# Fitting a minibinder to the molybdopterin synthase catalytic subunit

How do you cover a greasy patch that is hemmed in by charges? This site on the molybdopterin synthase catalytic subunit from Pseudomonadota poses that problem: tryptophan, methionine and valine lie among glutamates and lysines. Our 77-residue minibinder lays two helices across it.

Target sequence: MQGATIHSWLNISIFEHDFDLGVEEHNLRTQDIDNNGALVAFQGMVRVFDQAIALKSLFIEHMPLVTEKEIGKIAILARKNWNISQCRIIHRVGMLAKNEKIMLIIVTAKHRSEAFNAAQFIMDYLKTAAPFWKREFFEDGSSIWVEPKTSDTIAAARW

Starting binder: SVREEARRYLKEASELLDEGDPSKNEAAYKQFKKGTKTASKALAENPDDEELIEEVKKYARKMPARINENLRKQKAQ

Folding the sequences together gives this model.
Amino acid sequence: MQGATIHSWLNISIFEHDFDLGVEEHNLRTQDIDNNGALVAFQGMVRVFDQAIALKSLFIEHMPLVTEKEIGKIAILARKNWNISQCRIIHRVGMLAKNEKIMLIIVTAKHRSEAFNAAQFIMDYLKTAAPFWKREFFEDGSSIWVEPKTSDTIAAARW
Amino acid sequence: SVREEARRYLKEASELLDEGDPSKNEAAYKQFKKGTKTASKALAENPDDEELIEEVKKYARKMPARINENLRKQKAQ
């Protein structure tokens, strides 16, 4: 065994360049045509407005191999719990400007409840279980590292 | 070993943050990145080392708050 698991139903990418929701939706939907009745997509973006000091950019870094593996574990649990058909996960790293896309989760399933539950489960756990670290840079030249939120920990614990 | 080297770099980063000196925050982050790069090398050879994976995740989860705390202490002076 090579120590890595490859699944035909799961595609995880972490990269710096942008992505297109329409392209990703089309590719996933057209490869899963027999038994899917629902597709749920979630796309996260760098917030446009947040605090008294305007955000200039968001820096995101991950740990190659580890982050992908941890995301894979989360997706495998989602499939076990809700029997989803296909799953596409993209997360960007590097420097992102305001309103740029950060990440994408697409899940397909036979029924909408399975697709919604799986997508939300993956979102909730991804924020706490996969190693990413983020730094916000502000227009005044200041910066802060983004700390884990208690609400994210509570959301993951529900599952 | 590469595994023990990674753990040493991560520990060194943590020790720098423990000093409570915000001028050390960038050096601590540099050591943390060195640790994660070294850990990735170790995991390329042994991908199922769950203990190392969990150790890295723990450091990564704690680092933002520790860096910010050092900065908050400086501003409070």

All structures and binding outcomes here are computed predictions, not measurements. Each step makes two binder mutations and is compared with the parent sequence, the best design so far. Mutations carry forward only when they improve on it.

## Step 1: Glu26→Tyr and Ile53→Arg

Binder Glu26 forms a salt bridge with target Arg135, while Ile53 nestles against target Val66, Lys69 and Glu70. What happens with tyrosine and arginine there?

Result: A large predicted loss. Arg53 pairs with Glu70 but leaves Val66 and nears the target's positive Lys73. Tyr26 finds no lasting partner, so either mutation could be responsible.

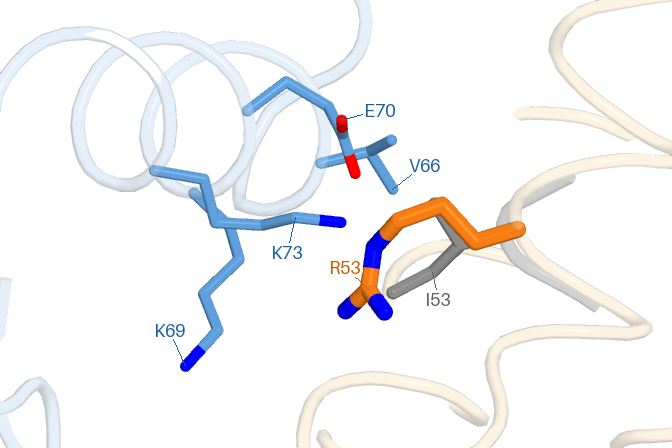
Ile53→Arg near target Val66, Lys69, Glu70 and Lys73, with the old side chain gray, the new one orange and target residues blue. In every panel, a dashed line is a polar contact in that particular model; some don't hold up in repeat predictions, and the text doesn't count them.

## Step 2: Ala44→Glu and Ala65→Arg

Binder Ala44 grazes target Leu65, and binder Ala65 rests on target Glu147. How do charged replacements fare?

Result: The pair is predicted to be tolerated, with essentially no change. Glu44 meets Leu65 and Arg65 forms a salt bridge with Glu147. Water may compete for that bridge, limiting its value.

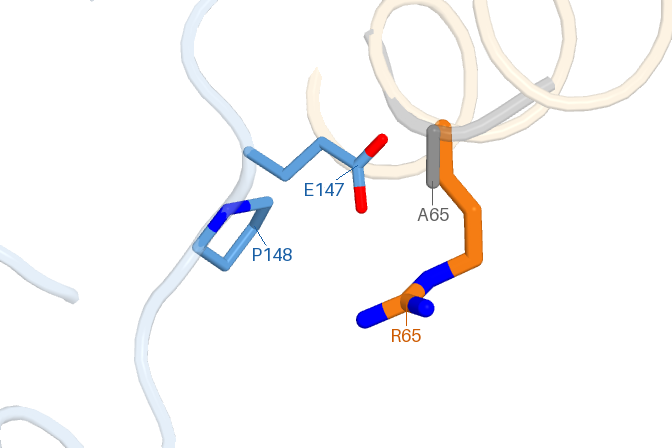
Ala65→Arg beside target Glu147 and Pro148.

## Step 3: Ile53→Arg and Lys57→Ser

Binder Ile53 sits by target Val66. Its neighbor Lys57 pairs with target Glu70, lies on Pro131 and hydrogen-bonds to the Ala129 backbone. Can arginine and serine take over?

Result: This variant is predicted to bind worse. Ser57 gives up the lysine's contacts, and Arg53 approaches target Lys69, whose salt bridges to the binder disappear. Both changes plausibly hurt.

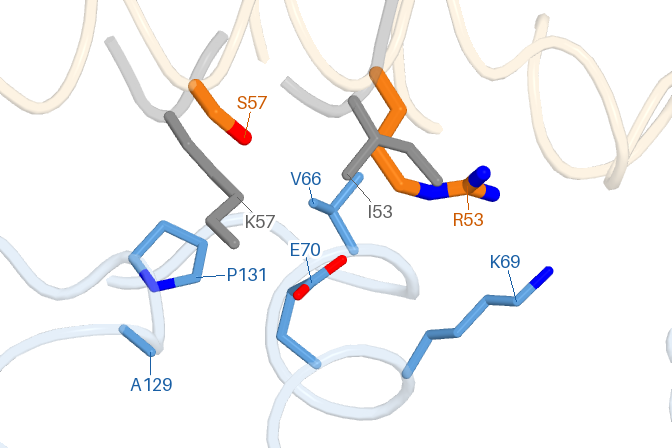
Ile53→Arg and Lys57→Ser with target Val66, Lys69, Glu70, Ala129 and Pro131.

## Step 4: Ala65→Ser and Ile67→Ser

Binder Ala65 touches target Glu147, and Ile67 leans on target Trp145. What do two small polar residues do here?

Result: They are predicted to diminish binding sharply. The complex cannot be modelled reliably, so contacts offer no explanation, though two nearby serines might loosen the helix.

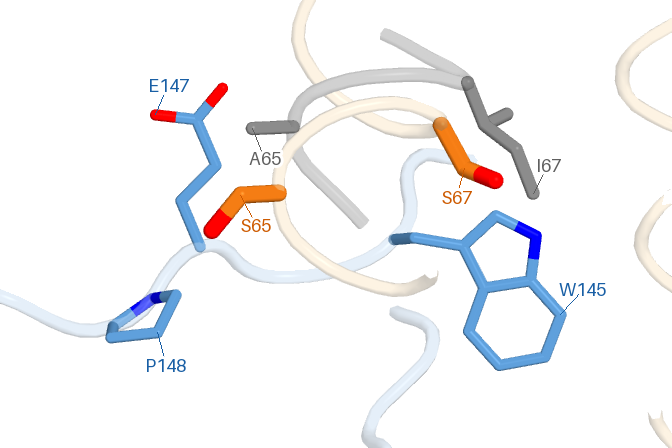
Ala65→Ser and Ile67→Ser near target Trp145, Glu147 and Pro148.

## Step 5: Ile53→Leu and Pro64→Ala

Binder Ile53 contacts target Val66, Lys69 and Glu70, while binder Pro64 lies against target Trp145 and Glu147. How do leucine and alanine compare?

Result: A predicted gain, making this the parent sequence. Both new residues touch the target less, but binder Leu43 now reaches target Val66 and binder Val56 reaches target Trp133. Leucine and alanine suit helices better than isoleucine and proline, which may help the binder seat itself.

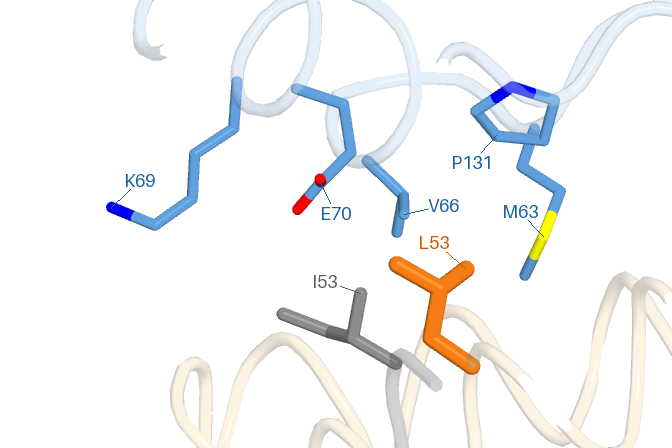
Ile53→Leu among target Met63, Val66, Lys69, Glu70 and Pro131.

## Step 6: Pro47→Ile and Leu53→Phe

Pro47, in a binder loop, rests against target Lys69, and Leu53 against target Glu70. What comes of larger hydrophobic side chains?

Result: The design is expected to be a much weaker binder. Ile47 keeps the Lys69 contact and Phe53 adds target Val66 and Pro131, but binder Lys57 loses its backbone hydrogen bond. The ring may crowd it, or the loop may need proline's stiffness.

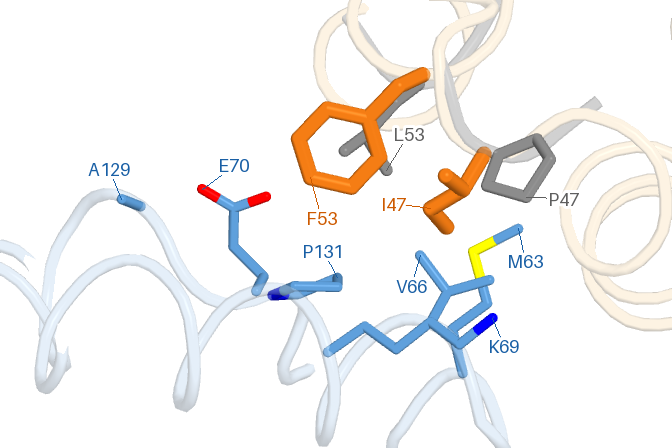
Leu53→Phe and Pro47→Ile with target Val66, Lys69, Glu70, Ala129 and Pro131.

## Step 7: Lys33→Leu and Ala64→Gln

Binder Lys33 forms a salt bridge with target Glu61, and Ala64 skims target Trp145, Val146 and Glu147. What follows from moving polarity between them?

Result: The pair is predicted to diminish binding. Gln64 meets Trp145 and hydrogen-bonds to the Val146 backbone. However, Glu61 loses both its salt bridge and its hydrogen bond from binder Tyr29, perhaps outweighing that addition.

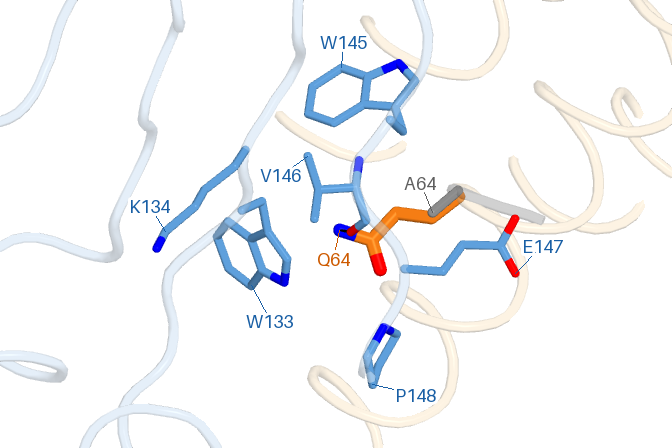
Ala64→Gln near target Trp133, Trp145, Val146 and Glu147.

## Step 8: Ala65→Pro and Lys75→Glu

Binder Ala65 now only brushes target Glu147, and Lys75 has no regular target partner. What do a proline and a charge reversal bring?

Result: A predicted loss. Pro65 contacts target Glu147 and Pro148 and Glu75 stays unengaged, while binder Val56 leaves target Trp133. Proline lacks a backbone NH and may distort the helix.

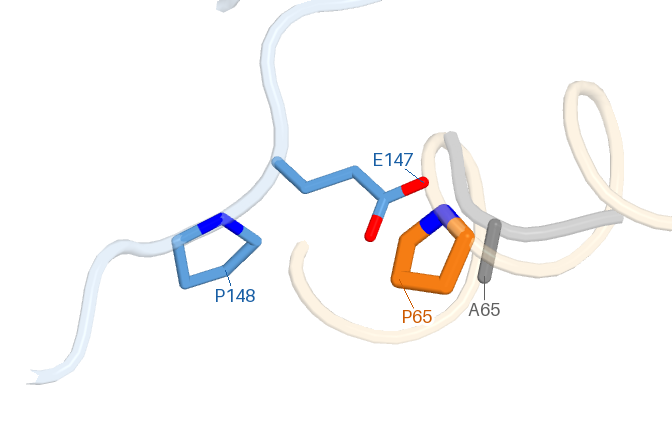
Ala65→Pro beside target Glu147 and Pro148.

## Step 9: Lys33→Tyr and Asn68→Ser

Binder Lys33 pairs with target Glu61. Asn68 touches target Ile144 and hydrogen-bonds to Glu147 and the Trp145 backbone. Can hydroxyl-bearing residues do these jobs?

Result: The variant is predicted to bind far worse. Ser68 keeps only the Glu147 bond, apparently too short for the rest. Tyr33 cannot form the salt bridge, though binder Lys37 steps in, and binder Tyr29 again loses its bond to Glu61.

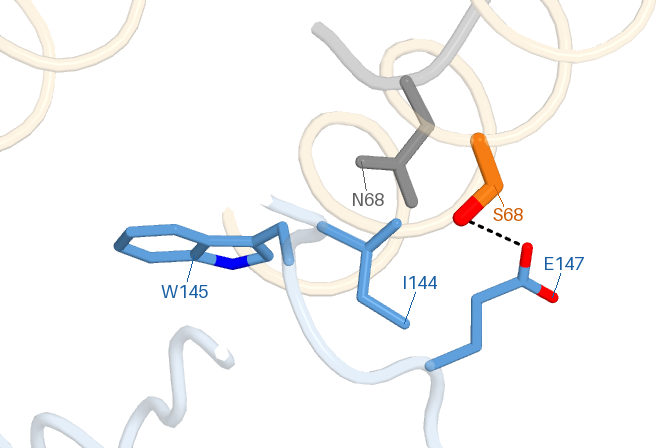
Asn68→Ser with target Ile144, Trp145 and Glu147.

## Step 10: Ala39→Met and Leu43→Met

Binder Ala39 lightly touches target Met63, and Leu43 covers target Val66. How does this patch receive two methionines?

Result: They are predicted to be very damaging. Met39 presses on target Met63 and Met43 retains Val66, so the contacts do not readily explain the drop.

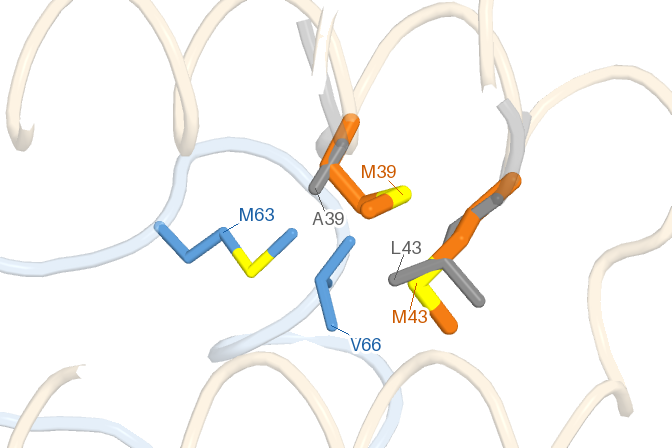
Leu43→Met and Ala39→Met against target Met63 and Val66.

## Step 11: Pro47→Asp and Asn68→Phe

Binder Pro47 adjoins target Lys69, and Asn68 bonds to the target strand at Trp145. What about an acid and an aromatic ring?

Result: A steep predicted loss, with no trustworthy binding arrangement. Phenylalanine cannot make asparagine's side-chain hydrogen bonds, a plausible cause, but the loop change may also matter.

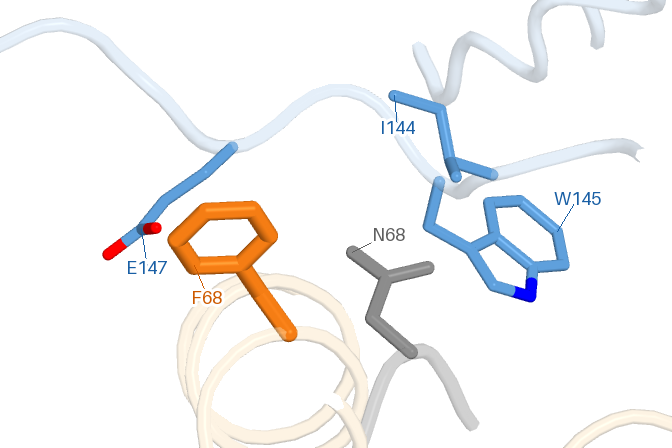
Asn68→Phe near target Ile144, Trp145 and Glu147.

## Step 12: Thr36→Val and Leu53→Arg

Binder Thr36 sits on target Trp133, and Leu53 by target Glu70. How does arginine fare alongside a valine?

Result: This is expected to be a far weaker binder. Val36 keeps Trp133 and adds target Met63, while Arg53 pairs with Glu70 but nears target Lys73. Every Arg53 variant has approached a target lysine, suggesting repulsion, although none tests arginine alone.

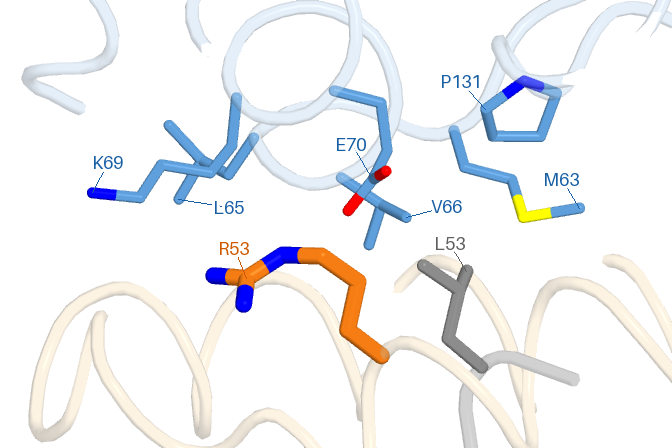
Leu53→Arg among target Val66, Lys69 and Glu70.

## Step 13: Thr36→Asn and Val56→Tyr

Binder Thr36 and Val56 both contact target Trp133. Do an amide and a phenol suit that ring?

Result: The mutations are predicted to diminish binding greatly. Asn36 abandons Trp133 for a hydrogen bond to the target's His62 backbone, and Tyr56 spans target Met63 and Trp133. Its bulk may shift the helices, since binder Arg61 also leaves target Pro148.

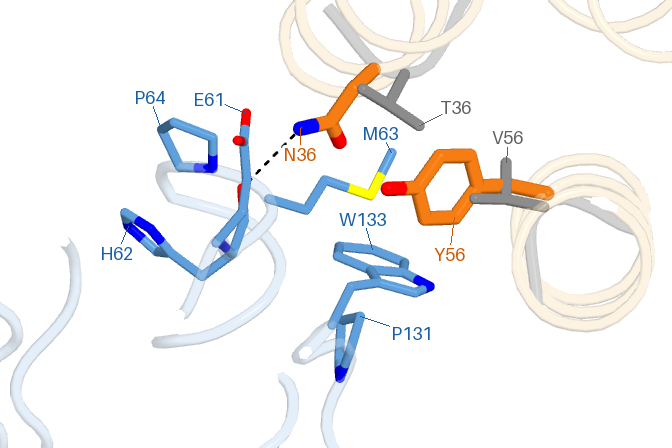
Thr36→Asn and Val56→Tyr around target His62, Met63 and Trp133.

## Step 14: Ala65→Asn and Asn68→Met

Binder Ala65 lies just within reach of target Glu147, to which Asn68 hydrogen-bonds. What if the amide moves one helical turn earlier?

Result: The design is predicted to bind much worse, and its placement becomes uncertain. Methionine cannot reproduce Asn68's hydrogen bonds, and Asn65 presumably does not compensate.

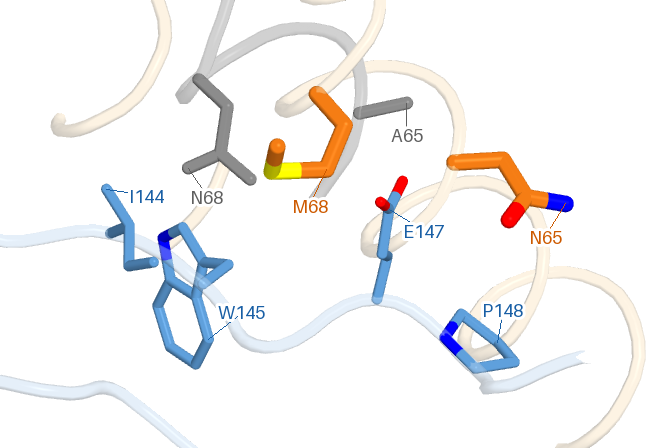
Asn68→Met and Ala65→Asn near target Ile144, Trp145, Glu147 and Pro148.

## Step 15: Lys33→Leu and Arg61→Tyr

Binder Lys33 pairs with target Glu61, while binder Arg61 lies along target Pro148. What is the effect of removing both positive charges?

Result: A large predicted loss. Both replacements still touch those partners, but the salt bridge goes, and binder Asn68 slips off target Ile144. As in every Lys33 variant, binder Tyr29 loses its bond to Glu61, hinting that the lysine helps position that glutamate.

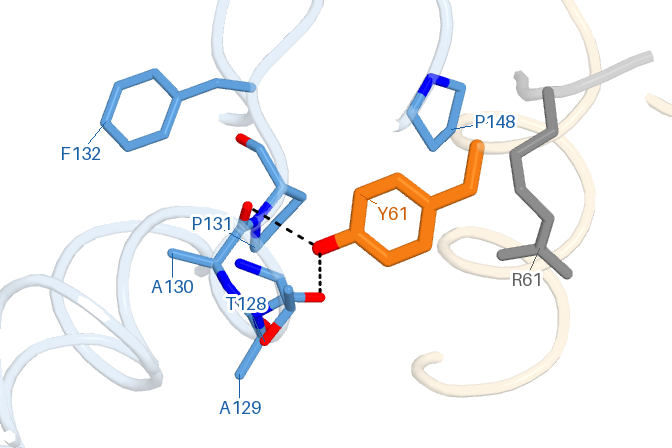
Arg61→Tyr near target Ala129, Pro131, Phe132 and Pro148.

## Step 16: Tyr29→Val and Asn68→Lys

Binder Tyr29 hydrogen-bonds to target Glu61 and leans on Trp145, while Asn68 bonds to the Trp145 backbone and Glu147. How do valine and lysine perform?

Result: The pair is predicted to be highly damaging. Val29 keeps Trp145 but cannot bond to Glu61. Lys68 forms a salt bridge with Glu147, probably a poor trade for the backbone bond it loses.

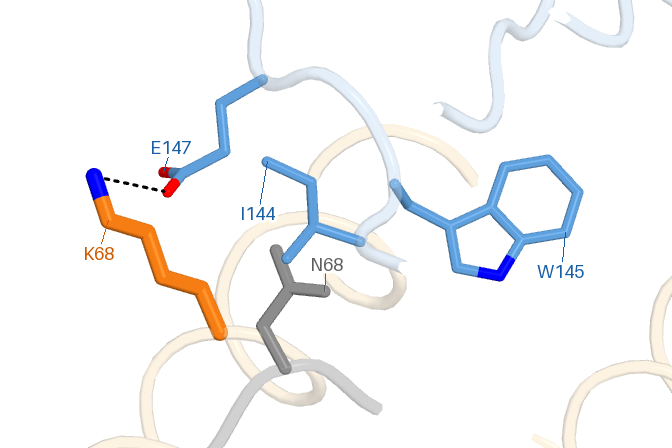
Asn68→Lys with target Ile144, Trp145 and Glu147.

## Step 17: Leu53→Ala and Ala64→Met

Binder Leu53 contacts target Glu70, and Ala64 grazes target Trp145. What happens when one shrinks and the other grows?

Result: A heavy predicted loss. Ala53 touches only target Val66, while Met64 reaches target Trp133 and Trp145. Binder Thr36, Lys57 and Arg61 each lose a contact, suggesting that the redistributed bulk tilts the binder.

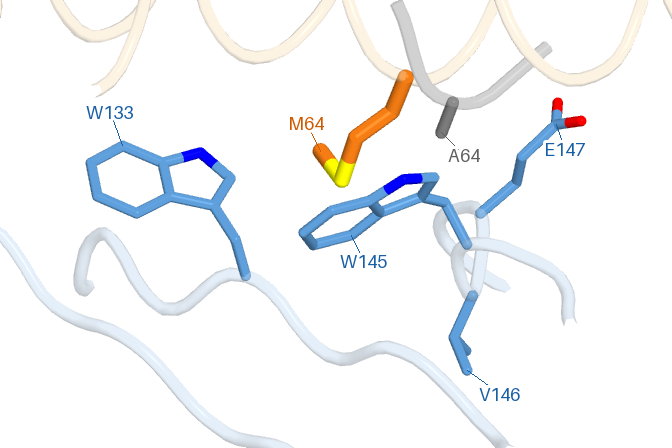
Ala64→Met beside target Trp133 and Trp145.

## Step 18: Ser40→Val and Ile67→Ser

Binder Ser40 hovers near target Met63, Pro64 and Val66, and Ile67 leans on target Trp145. What does shifting hydrophobic bulk between them do?

Result: The pair is predicted to boost binding and becomes the parent sequence. Val40 settles against target Met63, a natural nonpolar match, while Ser67 only brushes Trp145. Valine plausibly drives the gain, but is not tested alone. Ser67 also appears in step 4, so its effect may depend on context.

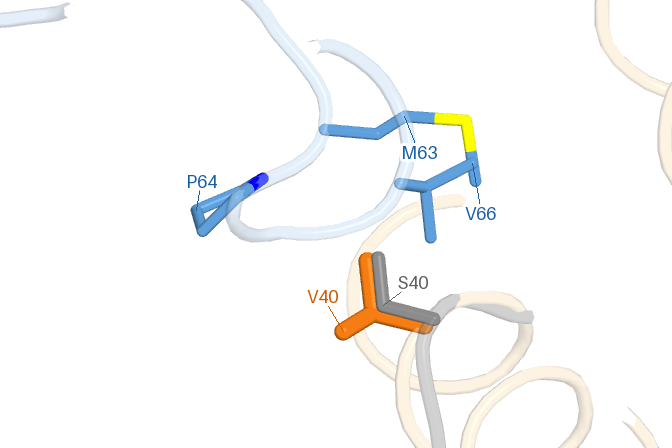
Ser40→Val with target Met63, Pro64 and Val66.

## The final design

The best design overall comes from step 18 and carries Ser40→Val, Ile53→Leu, Pro64→Ala and Ile67→Ser. It is predicted to bind far better than the start, with a confidently modelled interface.

Final binder: SVREEARRYLKEASELLDEGDPSKNEAAYKQFKKGTKTAVKALAENPDDEELLEEVKKYARKMAARSNENLRKQKAQ

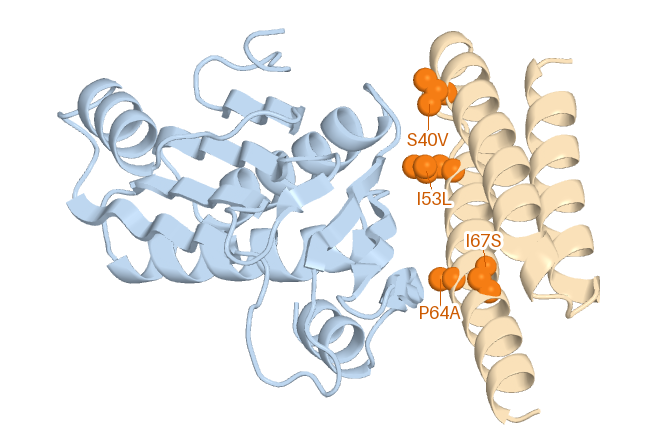
The final complex, with the target pale blue, the binder pale orange and side chains that differ from the start as orange spheres.

## What this target wants

Because mutations come in pairs, single-position preferences are inferences. The predictions favor a snug, mostly nonpolar center: binder Phe32, Thr36, Val56 and Ala60 on target Trp133, Val40 on target Met63, and Leu43 and Leu53 on target Val66. Binder Met63 and a small, helix-friendly Ala64 cover target Trp145, where a large side chain at binder position 67 appears dispensable.

Around that center, they favor well-placed polar groups. Binder Asn68 bonds to the target's Trp145 backbone and Glu147, Tyr29 to target Glu61, and Lys57 to the target's Ala129 backbone. Binder Glu26 and Glu50 pair with target Arg135 and Lys73. Keeping binder Lys33 and Pro47 is also favored, although Lys33's salt bridge is absent from the final model.

The predictions disfavor replacing binder Asn68, putting arginine, phenylalanine or alanine at 53, adding bulk at 39 or 56, and placing proline at 64 or 65. A new salt bridge or extra contact is no guarantee of a predicted gain here, especially when existing hydrogen bonds are lost with it.